User: The target is the TetR/AcrR family repressor of the bacterial lmrAB and yxaGH operons: MATAAKHRNSIIASAIRLFRQRGYAATGLNDILKHSGAPKGSLYHYFPGGKEQLGEEAVTVAAEVVTQTLTDLRSQHACAPDMLRGYGQLLAGWVTQAGFAEGCPIATTLLETTPQSPPLALAGQQAFARWCEVFVLQLRDDGVAAERAQRWAQLMICTVEGALLLSRVQASALPITQACDDLAALIESAAPAP
The starting binder is a nanobody, numbered sequentially along its chain: QVQLVQSGGGLVQAGGSLRLSCAASVRLPATWLMGWYRQAPGKQRELVADIVGRRPLAYADSGKGRFTISRDNAKNTVYLQMNRLKPEDTAVYYCHALDIFDPERRAWGQGTQVTVSS

This is the structural model for those sequences.
């Protein structure tokens, strides 16, 4: 079932997968073409700026998928602690299915390329800000004051990113579920009563 | 397996409008990128527009300002509204869905002919 006509999005998906698994520097454009099944000419047709352009677009697309995932989780839960617990369960499933060979879809690329690449640094800043905003909105709905909501949302993002790293290192989903559940409980004990 | 069933399309005069629909057989999570491609006679299949969740990601220059992609999550359906159609828009239009984090999970719709007469 080859999809020769849909090479742009297949190339982006392959870049996200390989950067996430192997790292940005260790992944060549030929690796991405081979993984995606795309012809060599189609990559430069869609990405004339080469690897950095593809990297920027890969970060942007992956980050938008995560933003929409968080937005959906928010709609499914009554409060930020439950949203965080739900996110932890979802991530635990994803890392387990990936055999713990994958973590955050953008972090590996950003750690290798920032601050040295301004386009990738900007894409990363925008991605994390948007993820943070979804949690801030829910915390504010929960009655948390604006300044605290910002700091707690950042703490949630830091916790998840750290837990994804530990999960990969330990080949276990436990760091994710434990960290998300524990932070959720701490937030519940500190937040205004419903 | 995800199956995509397209509807809409047909013959329309230049300046007219059409709305294409593409329904998925199962609920697709936010991780899925959905979109529309088209293939004119003698040309390669090209992206028209794509969307993640309810947020459009890209529009091809050829349809920018005239075409709008949208997605109804309750109906598992993605739409392409095409306004001010031109003969150059004549093509077979294909719906596509791809799990961006597990790209082996993907599907194409069956294709829908759009013909724009002068």
Where does it sit?

Expert: On a mostly helical surface, with the target's R8, N9, A13 and R17 in one stretch and V61, E64, V65 and Q68 in another. The nanobody brings all three CDR loops and some framework. Every structure and binding outcome here comes from computation, not measurement. Each variant is compared with the template, the best design so far.

User: Is the L57->F + F101->M variant a stronger binder?

Expert: No, it's predicted to be weaker. In CDR2, residue 57 moves from the target's E64 to E57, T60 and V61. In CDR3, F101 lies against the target's I16, A62, V65, W94 and P105, with a backbone hydrogen bond to R17. Methionine keeps only V65 and P105. It may fill this hydrophobic patch less well than a ring, though either swap could be responsible.

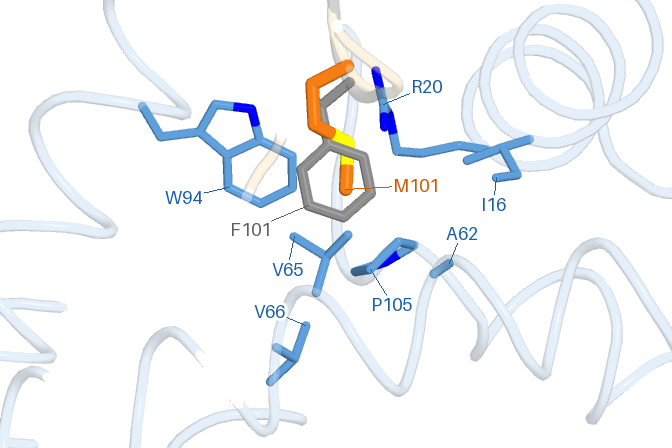
F101->M near the target's I16, V65 and P105, with the old side chain gray, the new one orange and target residues blue. Only one of the repeated predictions is pictured each time, with dashes for its possible hydrogen bonds; the discussion ignores those that don't recur across predictions.

User: Is T31->L + E104->D bad news for binding?

Expert: Yes, very bad news in the prediction, which finds no reliable pose. T31 in CDR1 rests on the target's V65, while E104 in CDR3 only grazes R17. Leucine may be too large for its spot, but there are no new contacts to check that against.

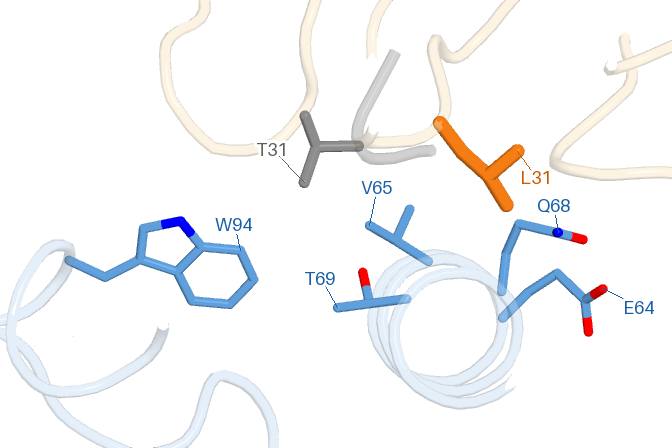
T31->L beside the target's E64, V65 and Q68.

User: Does binding survive G53->P + F101->Q intact?

Expert: No, it's predicted to weaken, and the binder shifts. Proline in CDR2, like the glycine, only brushes the target. Q101 retains the backbone bond to the target's R17 but loses the ring's hydrophobic packing. A polar amide plausibly suits that patch poorly, though proline could also strain CDR2.

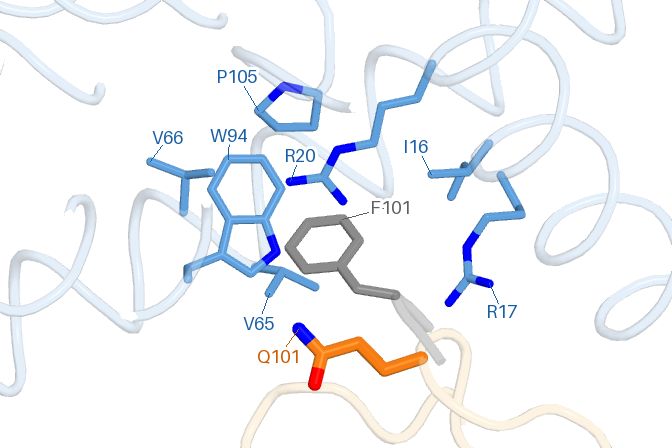
F101->Q among the target's I16, R17, V65 and W94.

User: If we introduced A30->S + L98->D, should we expect the binder to improve?

Expert: No, expect a steep decline, with no trustworthy pose. A30 in CDR1 touches the target's Q68, and L98 in CDR3 leans on N9. Both swaps make a nonpolar contact polar, and burying aspartate's charge could be especially costly.

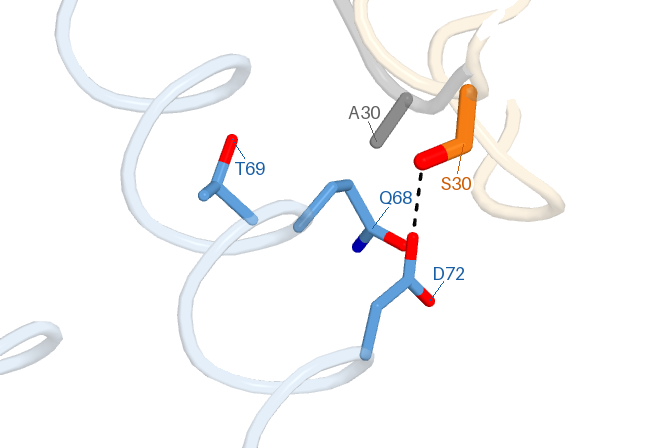
A30->S near the target's Q68, T69 and D72.

User: What would you anticipate from L33->Q + P103->W?

Expert: A large predicted decline, again without a settled pose. L33 in CDR1 sits against the target's N9, and P103 in CDR3 against A13. Glutamine gives up a hydrophobic surface, while tryptophan adds bulk and removes proline's restraint on the loop. Either could matter.

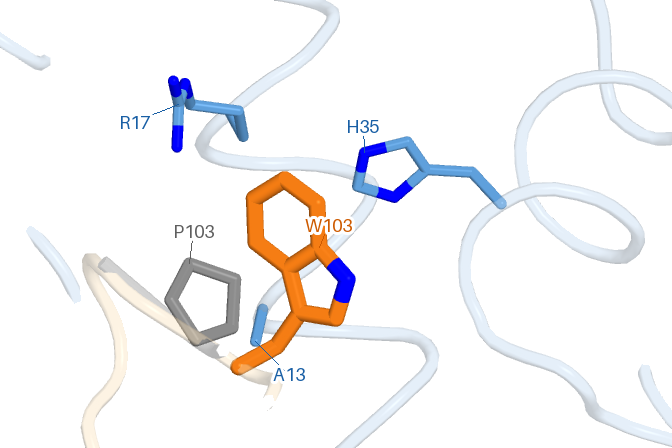
P103->W by the target's A13, R17 and H35.

User: What is the expected affinity change for R54->M + P103->E?

Expert: None to speak of is predicted. Residue 54 in CDR2 skims the target's Q68 either way, and glutamate preserves the contact with A13. Proline therefore seems dispensable at 103. The template stays.

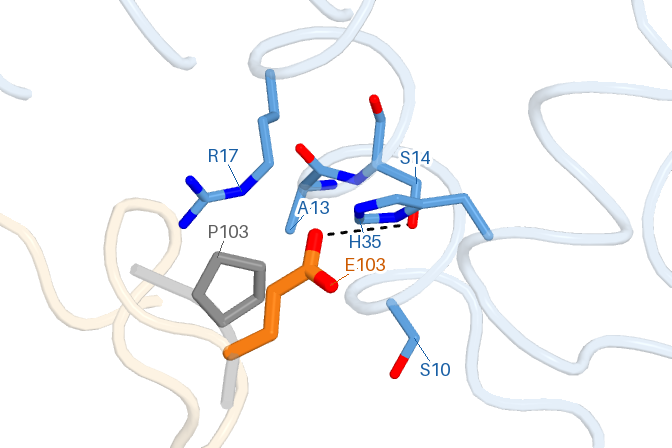
P103->E near the target's A13, S14 and R17.

User: Is the variant with E104->D alone a stronger binder?

Expert: No, it's predicted to bind about as well. The shorter acid loses a marginal touch on the target's R17 at no apparent cost. That points to T31->L as the likely trouble in the earlier pair.

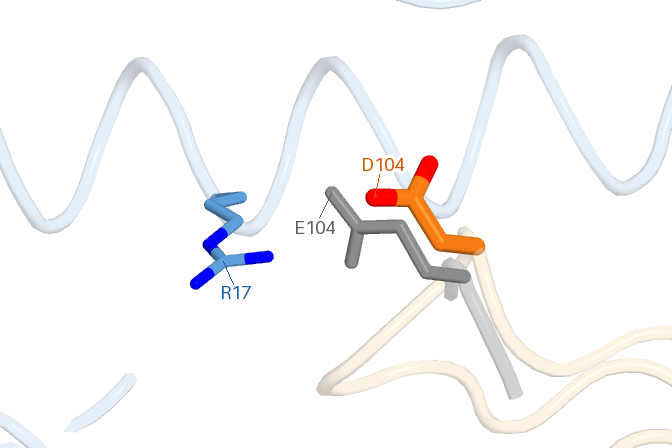
E104->D and the target's R17.

User: Is A30->P + A58->Y bad news for binding?

Expert: No, it's predicted to be good news, and this becomes the template. A58 in CDR2 has no steady contact, whereas tyrosine reaches the target's R8 and Y46, as does the binder's framework L47 now. A ring suits both an arginine's flat face and another aromatic. P30 keeps the contact with the target's Q68 and may stiffen CDR1, where R27 gains a salt bridge to the target's D72. The swaps' shares can't be separated.

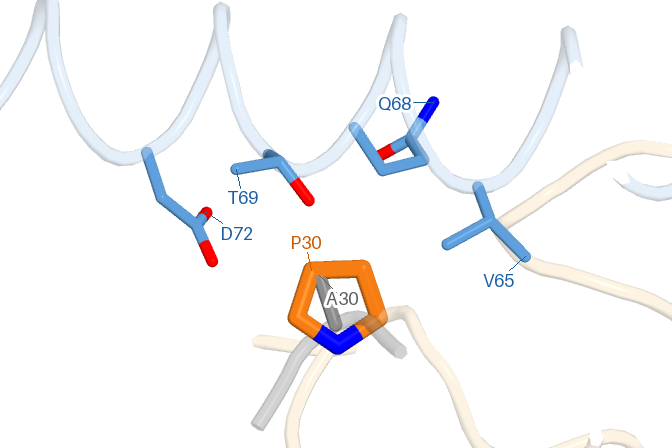
A30->P near the target's V65, Q68 and D72.

User: Does binding survive F101->Y intact?

Expert: Yes, intact by the prediction. Tyrosine keeps the target's I16 and the backbone bond to R17, but loses A62, V65, W94 and P105. Small gains elsewhere, such as a hydrogen bond from the binder's N73 to the target's Q68, may compensate. The template keeps F101.

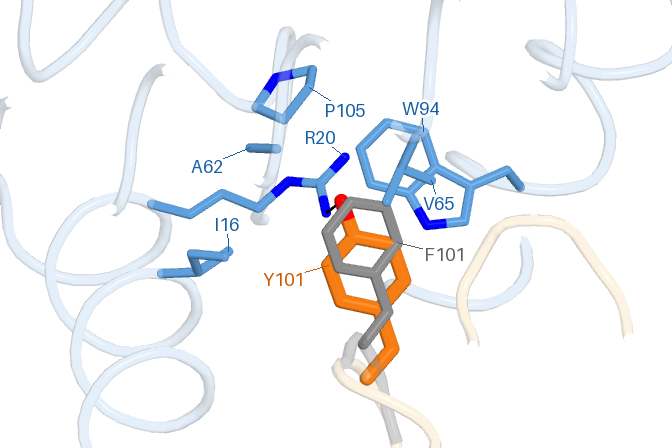
F101->Y among the target's I16, V65, W94 and P105.

User: Should we expect Y58->E + L98->H to improve the binder?

Expert: No, expect a sharp decline, with no dependable pose. Glutamate removes the ring lying on the target's R8 and Y46, and histidine replaces the leucine against N9. Both variants that make 98 polar fail to settle, which hints at a need for a nonpolar residue, though each carries another swap.

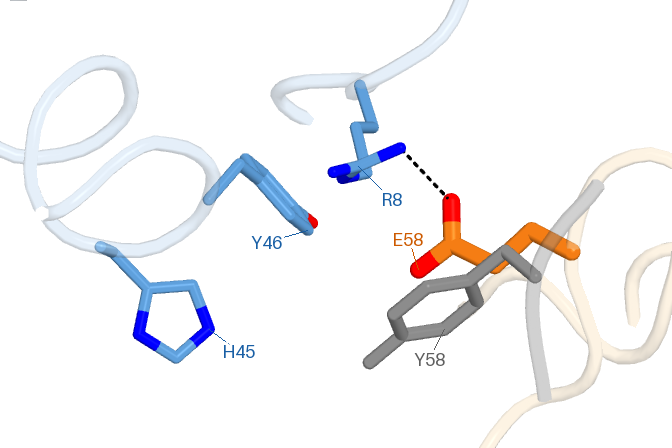
Y58->E beside the target's R8, H45 and Y46.

User: What outcome would you anticipate for V52->I?

Expert: A predicted improvement, so it joins the template. In CDR2, V52 contacts only the target's E64, while isoleucine spans V61, E64 and V65. This swap comes alone, so the credit is its own. The extra carbon probably fills space against the helix's valines.

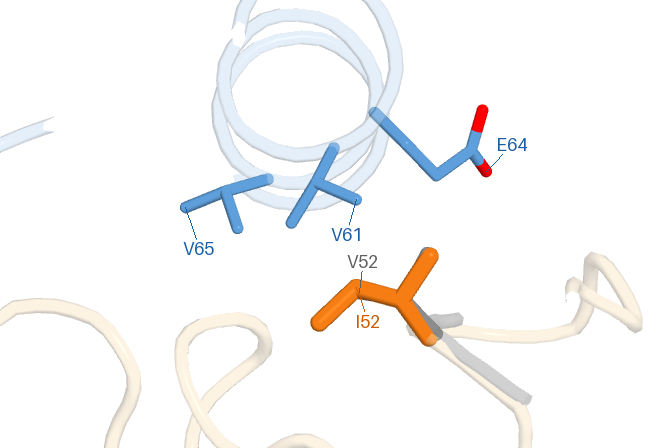
V52->I against the target's V61, E64 and V65.

User: What affinity change is expected for T31->S + G53->S?

Expert: An increase is predicted, and both swaps are carried forward. T31 by now only grazes the target's V65, and the smaller serine settles against it. Where glycine hardly reaches Q68, S53 hydrogen-bonds to it and rests on the target's E64. Small hydroxyl side chains seem to fit close to this helix, though neither swap is isolated.

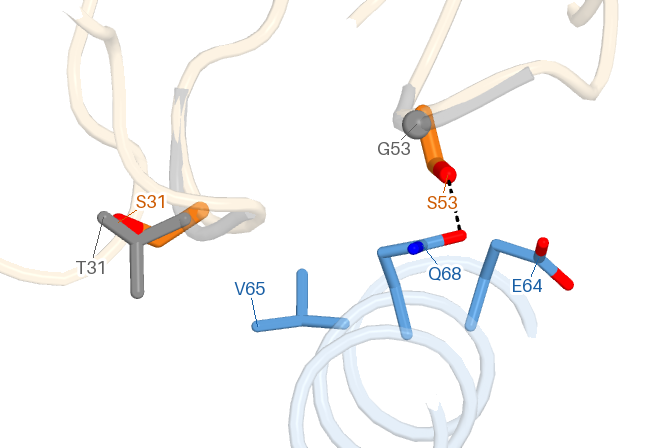
T31->S + G53->S by the target's E64, V65 and Q68.

User: Is the D50->G + Y58->F variant a stronger binder?

Expert: No, it's predicted to be much weaker. Phenylalanine still lies on the target's R8 and Y46, but glycine erases the salt bridge from CDR2's D50 to R8. The binder's H96 and F101 also lose their hydrogen bonds to the target's N9 and R17. The missing acid is the likelier cause, although tyrosine's hydroxyl could matter too.

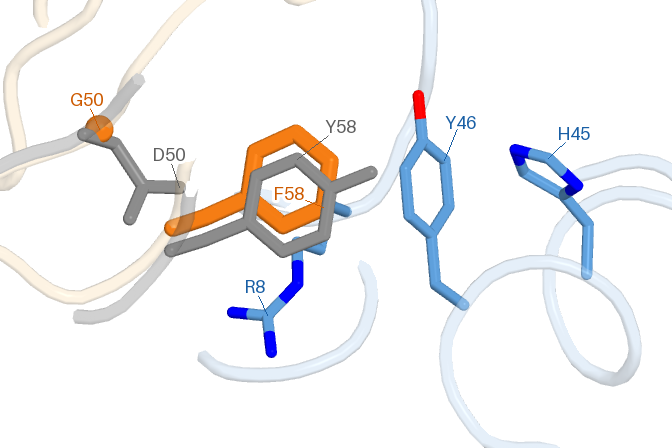
D50->G + Y58->F near the target's R8, H45 and Y46.

User: Is I100->V + F101->Y bad news for binding?

Expert: No, it's predicted to be neither good nor bad. In CDR3, valine keeps the target's A13 and V61 and trades V65 for I16. Y101 still covers I16 and V65, though without the backbone bond to R17. Similar shapes appear tolerated here, and the template is unchanged.

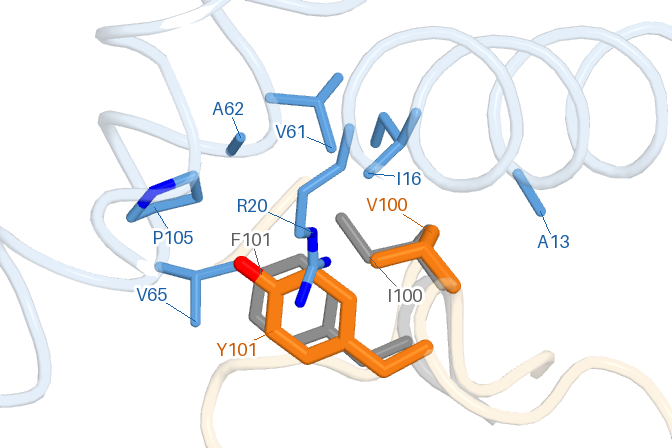
I100->V + F101->Y among the target's A13, I16, V61 and V65.

User: Does binding survive L57->Y + R106->K intact?

Expert: No, it's predicted to weaken greatly. Tyrosine keeps leucine's contact with the target's V61 and adds hydrogen bonds to R8 and E57, while residue 106 in CDR3 loses a faint touch on S10. However, the binder's P30 and S31 leave the target's V65, and L47 leaves Y46. A ring at 57 may disturb the overall fit, consistent with the earlier phenylalanine, but neither appears alone.

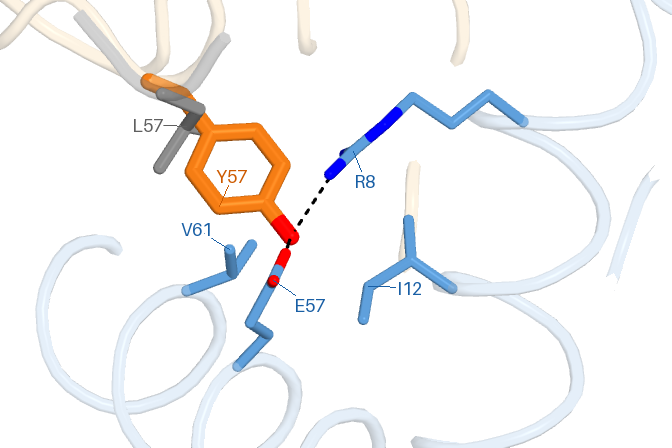
L57->Y near the target's R8, E57 and V61.

User: If we introduced P30->S + S31->F, should we expect an improvement?

Expert: No, expect a large decline. S30 hydrogen-bonds to the target's E64 and Q68, and F31 spreads over E64, V65 and Q68. But the binder shifts, pulling L47 off the target's R8 and Y46, and I52 off V65. As with leucine, bulk at 31 may be hard to accommodate, though losing proline could contribute.

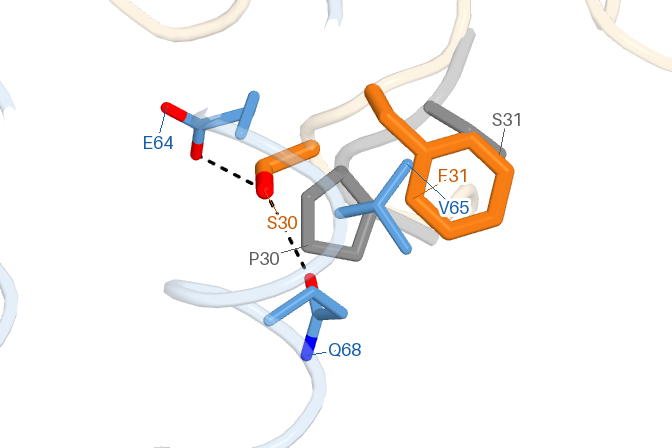
P30->S + S31->F by the target's E64, V65 and Q68, with the old binder overlaid on the new pose.

User: Which design is best overall?

Expert: The one carrying A30->P + T31->S + V52->I + G53->S + A58->Y. It's predicted to bind far better than the start, with a confidently modelled interface: QVQLVQSGGGLVQAGGSLRLSCAASVRLPPSWLMGWYRQAPGKQRELVADIISRRPLYYADSGKGRFTISRDNAKNTVYLQMNRLKPEDTAVYYCHALDIFDPERRAWGQGTQVTVSS

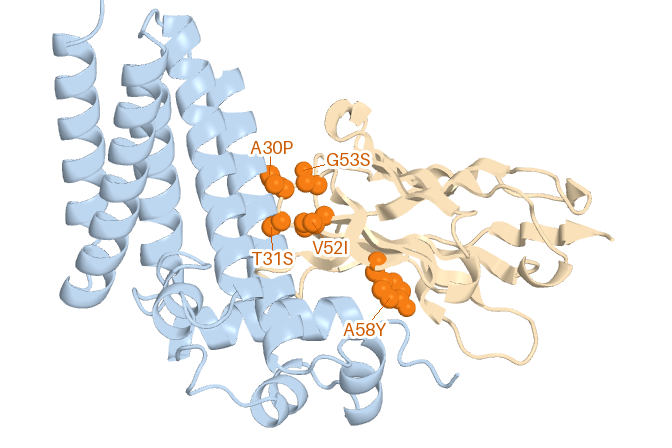
The final complex, with the target pale blue, the binder pale orange and side chains that differ from the start as orange spheres.

User: What does this target want from a binder?

Expert: The predictions favor close nonpolar packing on the target's V61 and V65, supplied by the binder's I52 and a branched residue at 100, with an aromatic at 101 reaching the target's I16. They favor small side chains along the target's E64 to Q68, such as the binder's P30, S31 and hydrogen-bonding S53. At the target's R8 and Y46, they favor an acid at binder position 50 and a tyrosine at 58. The binder's L33 and L98 remain against the target's N9, while 54, 103 and 104 allow some variation.

The predictions argue against bulk at 31 and, less certainly because the swaps come in pairs, against rings at 57, polar residues at 33 or 98, and losing the acid at 50 or the ring at 101. New hydrogen bonds don't appear to pay when they come with lost packing elsewhere.